How does a small protein grip a surface where greasy side chains, charged groups and exposed backbone lie side by side? That is the problem posed by this site on a GNAT family acetyltransferase from Paracoccus homiensis, which combines a leucine-rich helix, the edge of a strand and a scattering of arginines.

The target sequence: MLHLRFPFRRPRPQGLPLLTRLAGRFRLRGLDQADAPAVKAHFLRLSPEARGSRFHGSLSDEAICAYVDRIDWSQTYAFGAFVRGDLRAMSELAAYPTSGAGEVALSVEPQLQGKGLGRTLILLTMLAARRVGMSSLHLFYQAENQSMRSLARNLGAKATRDGGSFDGVISVRGRKD

The starting design, a 78-residue minibinder: MARRYELELSPETLRRLANDEKYGLKILEDFLNQNPAFLEEIRRRFRPVINVDDDDDDDDRRPRRRRRRRRRRRRRRR

Folding the sequences together gives this model.
């Protein structure tokens, strides 16, 4: 059958100013096991602060590689944003076993923060979760992480503090006017 | 994996999507509608077995609604 994904994650040609302008476009798509090398590269490019936000602790490069190598892709769904063929931001969705709820994790490379990628990936993940019958998503973030707190608030999350972190619960049933 | 659509967004569209929720949700819903096989795959995989909470433990009971702080998220890394 036809596949709509354009090239299998091949490196893109480099170089010309016109191509550099086109590199400003973002491509969103679902991720799967074949994207594991791109996921690893994305996590390895995260600053220490961004790693803390994503993993709730400092992970070494080796720990990141081990994490990605252990992803169970049969139980993990993820969306990614690509720039010039490189994965620069992603969300990851995991269902809780019994409650119609799930957990979303988000990582955005520092140079691309503040551009709406995080909100877009979470909205996409919310819509996907809604379509498969979930009712809510949990987003966990540290209390000092002002960017994530603002994002969660702007998404209408109801936040409960848990020590130095927040558990922000986002309804995926759609927003009312 | 089976075919997947890519959604291409200019920086301007991304900013508008971030600032106009109705516009953003429409674009993202259209994207998902073009990927029904992907959604069905997610639905198949994310259909959890429901555990009955308050009784004995038969199989993996679970996560109750009421969470115990003790099993708070620790750092599972996310």
């Amino acid at each position: 059958m036809l596949h709509l994904r354009f090239p299998f994650r091949r490196p893109r040609p480099q170089g010309l100013p016109l191509l550099t302008r086109l590199a400003g476009r973002f491509r969103l798509r679902g991720l799967d096991q074949a994207d594991a090398p791109a996921v690893k590269a994305h996590f390895l490019r995260l600053s220490p602060e961004a790693r803390g936000s994503r993993f709730h602790g400092s992970l070494s490069d080796e720990a990141i590689c081990a994490y990605v190598d252990r992803i169970d892709w049969s139980q993990t769904y993820a969306f990614g944003a690509f720039v010039r063929g490189d994965l620069r931001a992603m969300s990851e969705l995991a269902a809780y076993p019994t409650s119609g709820a799930g957990e979303v994790a988000l990582s955005v490379e520092p140079q691309l923060q503040g551009k709406g990628l995080g909100r877009t990936l979470i909205l996409l993940t919310m819509l996907a979760a809604r379509r498969v019958g979930m009712s809510s998503l949990h987003l966990f973030y540290q209390a000092e992480n002002q960017s994530m707190r603002s994002l969660a608030r702007n998404l209408g999350a109801k936040a409960t503090r848990d020590g130095g972190s927040f558990d922000g619960v986002i309804s995926v049933r759609g927003r009312k006017d | 994996m089976a075919r997947r659509y890519e959604l291409e967004l200019s920086p301007e569209t991304l900013r508008r999507l971030a600032n106009d929720e109705k516009y953003g949700l429409k674009i993202l819903e259209d994207f998902l509608n073009q990927n029904p096989a992907f959604l069905e795959e997610i639905r198949r995989r994310f259909r959890p077995v429901i555990n009955v909470d308050d009784d004995d433990d038969d199989d993996d009971r679970r996560p109750r609604r009421r969470r115990r702080r003790r099993r708070r998220r620790r750092r599972r890394r996310r």

Structures and binding outcomes here are all computed predictions, with no measurements behind them. Each candidate makes several replacements in the baseline, the best design so far, and a replaced residue always belongs to the binder.

## Candidate 1: the second helix and the tail

Is it true that Asn33 to Glu, Arg76 to His and Arg77 to Ile would leave binding unaffected? Yes, predicted binding is essentially unchanged, and the starting design remains the baseline.

In the binder's second helix, Asn33 hydrogen-bonds to target Arg131, whereas Glu33 lies against it and forms a salt bridge. In the tail, position 76 stays free and Ile77 only grazes target His56. The binder shifts and its Leu7 loses packing with target Leu28, which may offset the new charge pair.

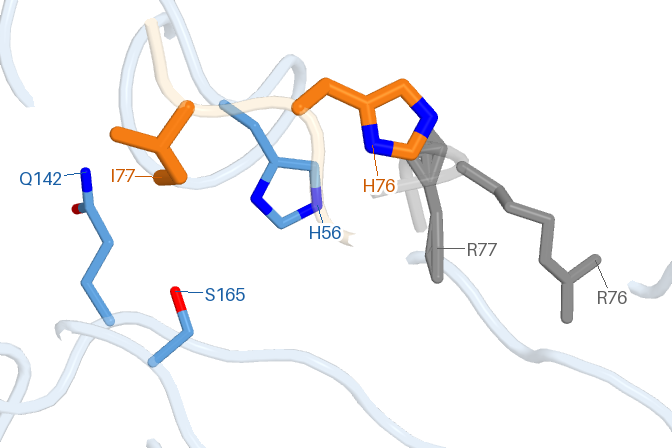
Arg77 to Ile and Arg76 to His with target His56, Gln142 and Ser165, the old binder overlaid on the new pose, with old side chains gray, new ones orange and target residues blue. Only one of the repeated predictions is pictured each time, with dashes for its possible hydrogen bonds; the text follows the consensus of the predictions, so the two can differ.

## Candidate 2: the strand and two helices

Is the candidate with Leu9 to Ile, Phe31 to Glu and Pro48 to Gln a poorer binder than the baseline? Yes, it is predicted to be poorer.

Ile9 preserves the strand's backbone pairing with target Phe26, and Gln48 adds a hydrogen bond to target Tyr77. But Glu31 gives up the contact that Phe31 makes with target Leu124, and binder Glu21 loses its salt bridges. A carboxylate is a poor partner for leucine, making position 31 a plausible culprit.

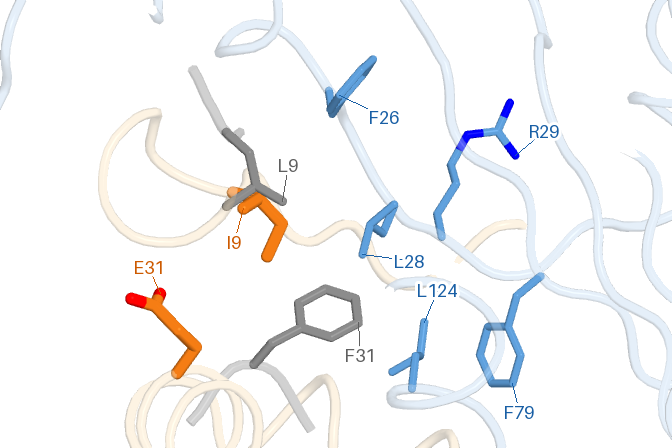
Leu9 to Ile and Phe31 to Glu, with target Phe26, Leu28, Phe79 and Leu124.

## Candidate 3: related side chains

Do Glu29 to Gln, Leu32 to Val, Arg43 to Lys and Asn51 to Ser improve binding? No, modelled binding is worse.

Gln29 still rests on target Leu127, and position 51 has no lasting contact either way. Leu32 sits against target Leu124 and Leu127, but the shorter valine only brushes the surface. Lys43 likewise loosens the contact with target Val132. Lost reach probably matters, even though both replacements keep their chemical class.

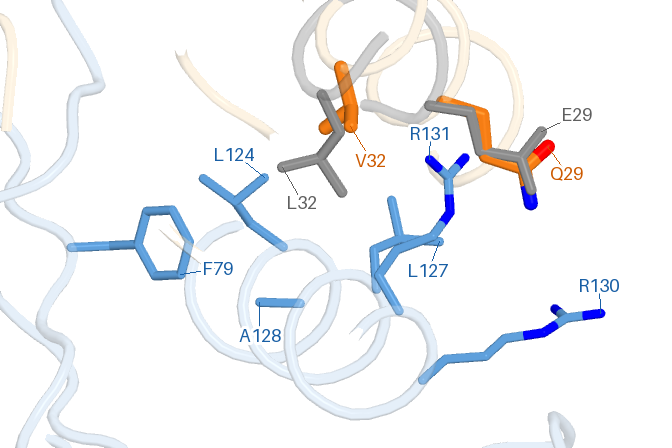
Leu32 to Val and Glu29 to Gln, with target Leu124, Leu127 and Arg131.

## Candidate 4: the opening loop and position 32

Would Met1 to Tyr, Glu6 to Leu, Leu32 to Phe and Arg76 to Ser leave binding as it is? No, binding is expected to drop.

Phe32 keeps the contacts with target Leu124 and Leu127 and adds Ala128. In the opening loop, however, Leu6 cannot reproduce the salt bridge from Glu6 to target Arg29, a loss that may outweigh the extra packing. Tyr1 hardly reaches the target, and Ser76 stays free.

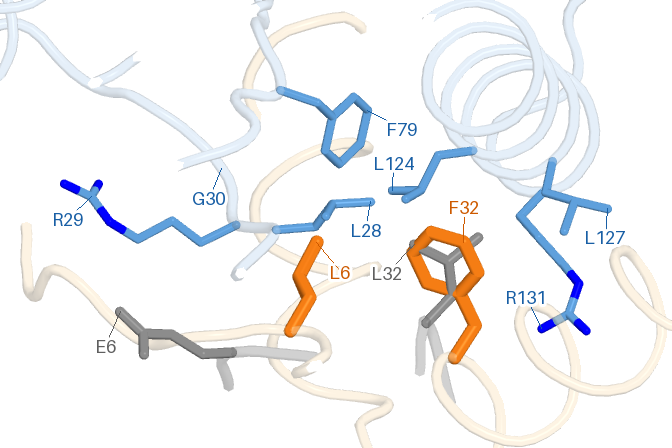
Leu32 to Phe and Glu6 to Leu, with target Arg29, Leu124 and Leu127.

## Candidate 5: redistributing arginine

Do Leu9 to Arg, Arg45 to Ile and Arg75 to His give a poorer binder? Yes, a far poorer one by prediction.

No reliable bound arrangement emerges, so only the old contacts offer clues. Binder Leu9 lies against target Leu28, an awkward place for a charge. In the third helix, Arg45 hydrogen-bonds to the backbone of target Trp73, which an isoleucine side chain cannot do. Arg75 only skims target His56.

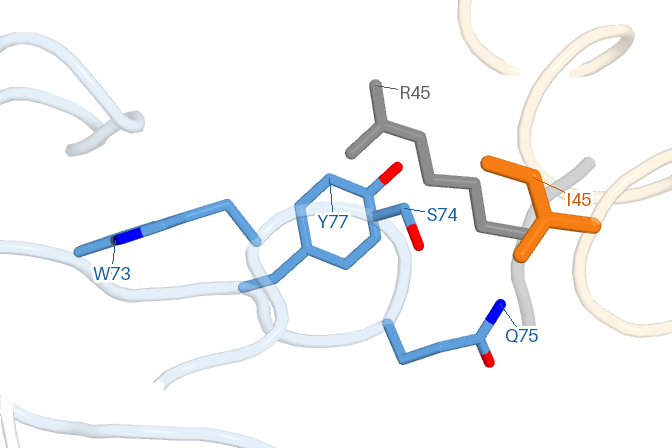
Arg45 to Ile, overlaid on the earlier design's pose, with target Trp73, Ser74 and Tyr77.

## Candidate 6: the strand and first helix

Does the binder do better with Glu8 to Leu, Leu17 to Trp and Arg69 to Lys? No, it is predicted to bind worse.

Glu8 forms salt bridges with target Arg25 and Arg27, while Leu8 merely leans on Arg27. Trp17 keeps the contact with target Thr120 and extends to Leu123, and position 69 stays unengaged. Added bulk seems not to repay the lost charge pairs, which include binder Glu21 with target Arg175.

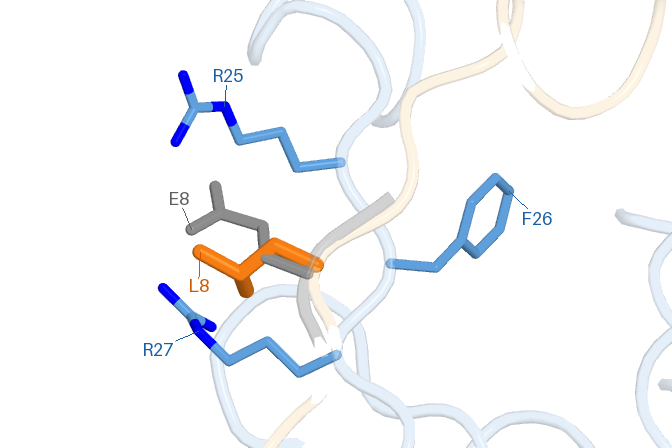
Glu8 to Leu, with target Arg25, Phe26 and Arg27.

## Candidate 7: aromatic replacements

Is binding indifferent to Phe46 to Trp, Pro48 to Tyr and Arg77 to Phe? Yes, it is computed to be about the same, so the baseline stays.

Phe46, in the third helix, nestles among target Gln75, Tyr77, Leu93, Ala94, Ala95 and Met134. Trp46 retains the last two and adds target Gly100, while Tyr48 and Phe77 find no steady partner. The patch may tolerate either ring, although a new salt bridge from binder Arg4 to target Asp35 could mask a cost.

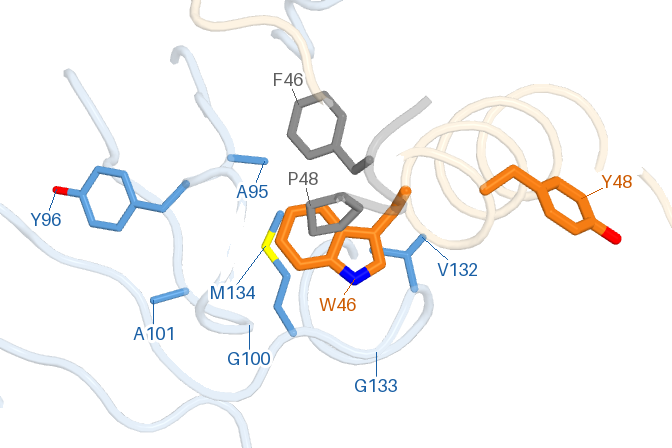
Phe46 to Trp and Pro48 to Tyr, with target Ala95, Gly100 and Met134.

## Candidate 8: redistributing glutamate

Is the candidate with Glu6 to Phe, Leu7 to Glu and Glu41 to Leu weaker than the baseline? Yes, it is predicted to be much weaker.

Its placement on the target is uncertain. In the baseline, Glu6 pairs with target Arg29, Leu7 lies along target Leu28, and Glu41 rests on target Tyr77. Removing an acid beside arginine and adding one beside leucine plausibly mismatches the strand twice over.

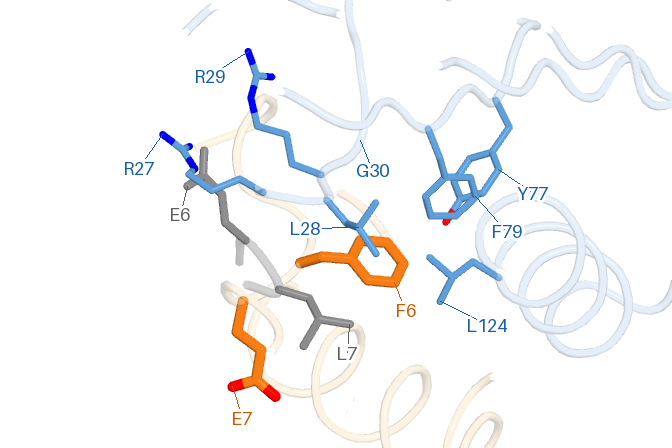
Glu6 to Phe and Leu7 to Glu, with target Arg27, Leu28 and Arg29.

## Candidate 9: rings in the third helix

Do Arg3 to Glu, Ala18 to Glu, Arg43 to Tyr and Arg45 to Phe strengthen binding? No, predicted binding falls steeply.

The complex cannot be modelled with confidence. Positions 3 and 18 have little or no contact in the baseline, but Arg43 lies against target Val132 and Arg45 bonds to the backbone of target Trp73. Phenylalanine's side chain cannot donate that hydrogen bond, which is one possible cause.

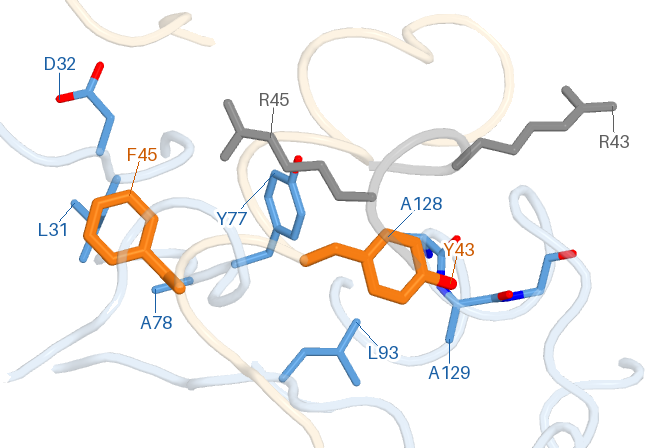
Arg45 to Phe and Arg43 to Tyr, overlaid on the earlier design's pose, with target Tyr77, Leu93 and Ala128.

## Candidate 10: resizing leucines

Would binding be unaffected by Leu9 to Tyr, Leu17 to Val, Leu25 to Tyr and Arg76 to Glu? No, it is expected to drop sharply.

Again, the new contacts cannot be trusted. In the baseline, Leu9 meets target Leu28, Leu17 meets target Thr120, and Leu25 meets target Leu123 and Leu127, while Arg76 is free. Bulky tyrosines and a shorter valine may distort this fitted surface.

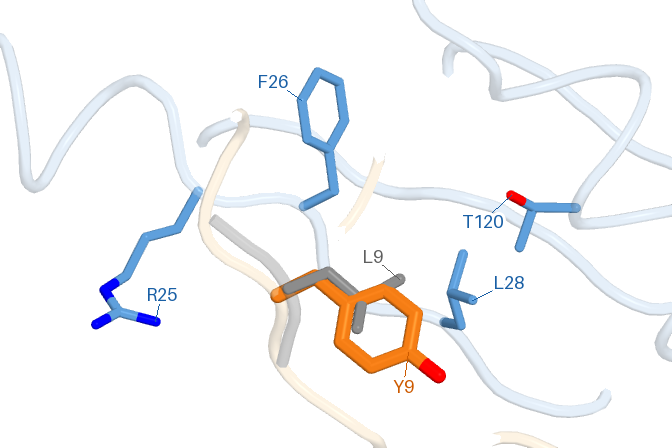
Leu9 to Tyr, with target Phe26, Leu28 and Thr120.

## Candidate 11: branching and charge

Do Leu28 to Ile, Asn33 to Asp and Arg65 to His make a poorer binder? No, a better one is predicted, and it becomes the baseline.

Binder Ile28 keeps target Leu123 and Leu124 but trades Thr120 for Leu127, further along the same helix. Asp33 turns a hydrogen bond with target Arg131 into a salt bridge, and binder Glu29 now engages that arginine too. His65 has no steady contact, and binder Glu21 loses its salt bridges. Since candidate 1 also pairs position 33 with target Arg131 without benefit, the gain may reflect the whole helix settling differently.

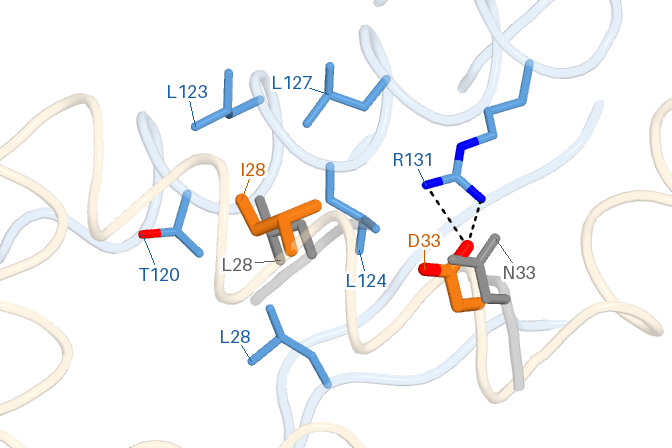
Leu28 to Ile and Asn33 to Asp, with target Leu123, Leu124, Leu127 and Arg131.

## Candidate 12: the first helix and long loop

Does binding improve with Leu17 to Ile, Arg62 to Lys and Arg69 to Leu? Yes, predicted binding goes up, and all three replacements join the baseline.

After the previous shift, Leu17 only grazes target Arg119 and Thr120. Ile17 sits properly against that threonine, perhaps because it branches nearer the backbone. Lys62 brushes target Tyr96 and Pro97, Leu69 has no steady partner, and binder Arg4 gains contact with target Arg29. No single replacement can claim the credit.

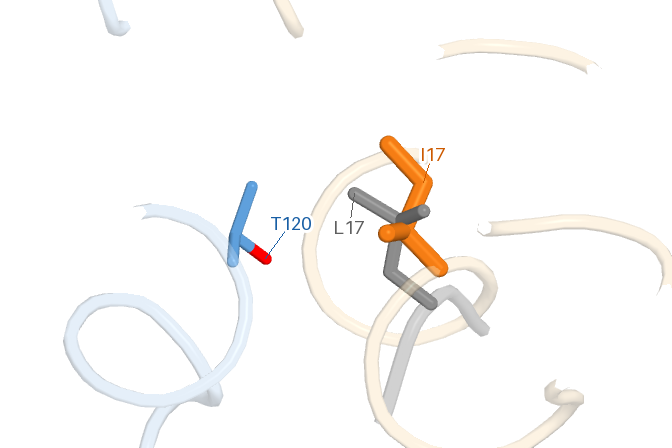
Leu17 to Ile, with target Thr120.

## Candidate 13: the first and third helices

Is it true that Ile17 to Val, Leu39 to Phe and Arg45 to Tyr would make no difference? No, modelled binding drops.

Val17 still touches target Thr120. Leu39 spans target Ala128, Arg131 and Val132, but Phe39 keeps only the alanine. Tyr45 lies against target Ser74, Gln75 and Tyr77 without arginine's hydrogen bonds to the backbone of target Trp73 and Thr76. Either loss could explain the decline.

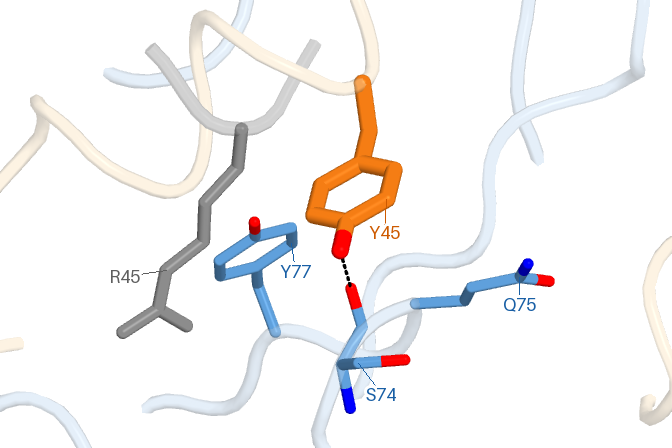
Arg45 to Tyr, the old binder overlaid on the new pose, with target Ser74, Gln75 and Tyr77.

## Candidate 14: three neighbors

Is the candidate with Glu6 to Tyr, Leu7 to Lys and Glu8 to Asp a poorer binder? Yes, it is predicted to be far poorer.

Lys7 retains backbone pairing with target Leu28, and Asp8 retains a salt bridge to target Arg27. Tyr6 loses its position's bridge to that arginine, and binder Arg4 loses its bridge to target Asp32. Weaker charge pairing probably contributes, though the contacts do not fully explain so large a fall.

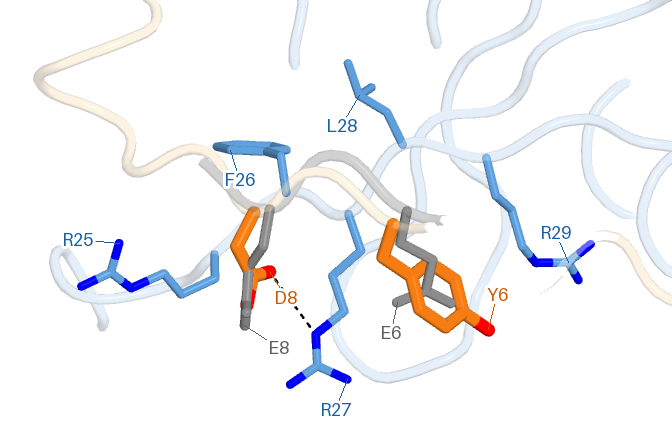
Glu6 to Tyr and Glu8 to Asp, with target Arg25, Arg27 and Arg29.

## Candidate 15: polar replacements

Do Ile17 to Gln, Asp33 to Glu and Asp57 to Ser help? No, computed binding is much worse.

Gln17 hydrogen-bonds to target Thr120 and the backbone of target Gly116, but binder positions 14 and 17 both stop packing against the threonine. Glu33 keeps the salt bridge to target Arg131, and Ser57 loses only a glancing contact. Elsewhere, binder Glu29 and Arg45 lose hydrogen bonds. Glutamine's new bonds may not repay the cost of stripping water from its amide.

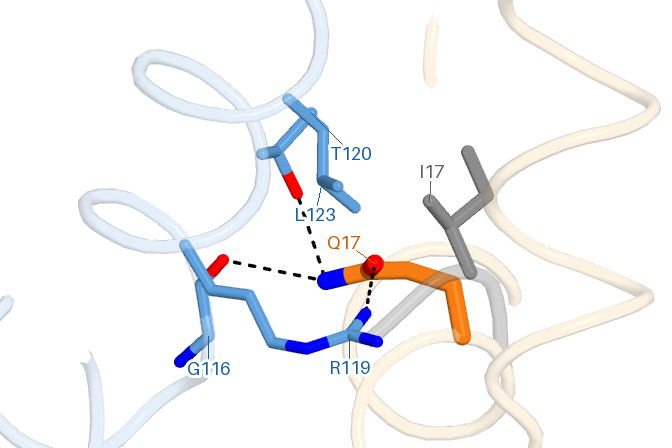
Ile17 to Gln, with target Gly116, Arg119 and Thr120.

## Candidate 16: charge along the strand

Would Glu6 to Gln, Glu8 to Lys and Asp57 to His leave binding untouched? No, it is expected to weaken.

Positions 6 and 8 both stay against target Arg27, but neither forms a salt bridge, and Lys8 brings a positive charge close to it. Binder Arg4 also loses its bridge to target Asp32, while His57 is free. This suggests that the acids offer charge as well as shape.

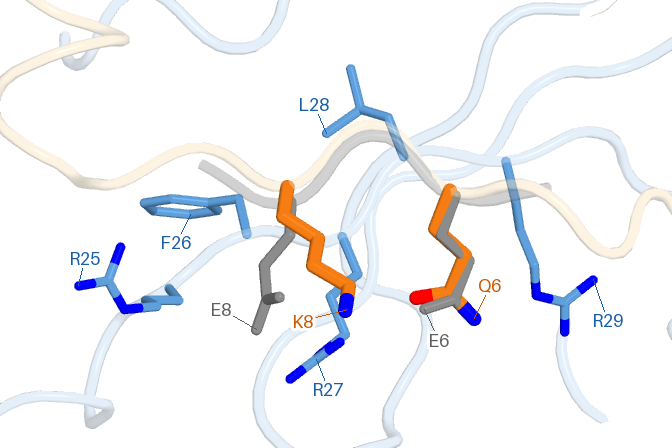
Glu6 to Gln and Glu8 to Lys, with target Arg25, Arg27 and Arg29.

## Candidate 17: a ring at position 41

Do Ser10 to Asn, Glu41 to Phe and Arg76 to Leu give a weaker binder? Yes, a much weaker one is predicted.

Glu41 rests on target Tyr77, but Phe41 makes no lasting contact at all. Binder Leu39 lets go of target Val132, and binder Phe46 trades target Gln75 and Thr76 for Tyr77. With Asn10 marginal and Leu76 free, a disturbed third helix seems the likeliest explanation.

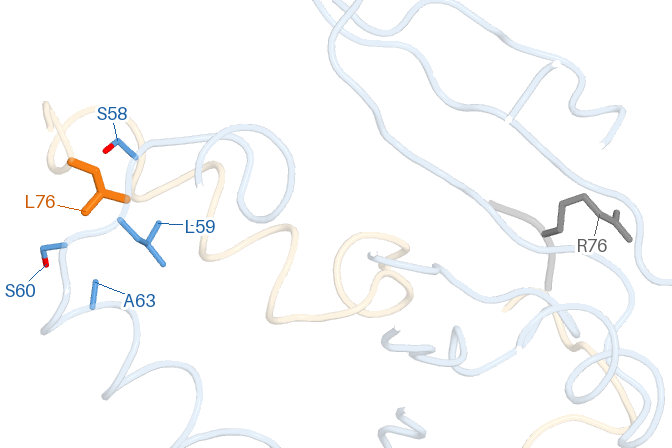
Arg76 to Leu, the old binder overlaid on the new pose, with target Ser58, Leu59, Ser60 and Ala63.

## Candidate 18: the third helix and long loop

Do Phe38 to Val, Arg45 to Lys, Ile50 to Met and Arg67 to Gly improve binding? Yes, predicted binding rises, and this candidate becomes the baseline.

Val38 keeps target Phe79 and exchanges Gly30 for Tyr77. Lys45 preserves the hydrogen bonds to the backbone of target Trp73 and Thr76, as suits another long, positive donor. Met50 reaches target Ala95, whereas Ile50 only skims target Val132. Gly67 gives up a salt bridge to target Glu103, but binder Arg70 pairs with that acid in the new complex. The gain belongs to the set as a whole.

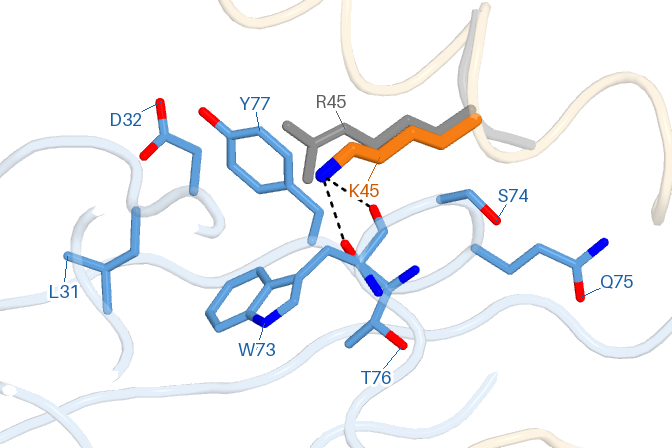
Arg45 to Lys, with target Trp73, Ser74 and Thr76.

## What this target wants

Candidate 18 is the best design overall. It carries the replacements from candidates 11, 12 and 18, and is predicted to bind far better than the start.

Its sequence: MARRYELELSPETLRRIANDEKYGLKIIEDFLDQNPAVLEEIRRKFRPVMNVDDDDDDDDRKPRHRGRLRRRRRRRRR

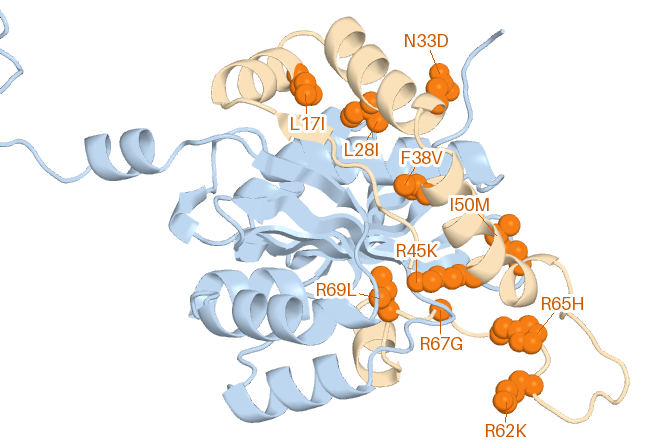
The final complex, with the target pale blue, the binder pale orange and side chains that differ from the start as orange spheres.

Along the target's strand edge, the predictions favor leucines at binder positions 7 and 9, whose backbones pair with target Leu28 and Phe26. These alternate with glutamates at 6 and 8, facing the target's arginines. Every candidate that removes those acids or puts a charge at 7 or 9 fares worse, though always with other replacements alongside.

Against the target's helix, they favor a nonpolar binder face of Leu14, Leu25, Ile28, Phe31, Leu32 and Leu39, with acids at 29 and 33 to meet target Arg131. Isoleucine looks the best of the choices tried at 17, although its contact is not steady in the final complex. Polar side chains at 17 or 31 look risky, as does resizing the leucines.

In the binder's third helix, the predictions favor glutamate at 41 and isoleucine at 42 against target Tyr77, lysine or arginine at 45 to bond with target backbone, and an aromatic ring at 46 near target Ala95 and Met134. Valine at 38 and methionine at 50 flank these, and loop residues Leu69 and Arg70 extend the contact onto the target's sheet. Hydrophobic or aromatic replacements at 41 and 45 are best avoided, since every candidate carrying one is predicted to bind worse.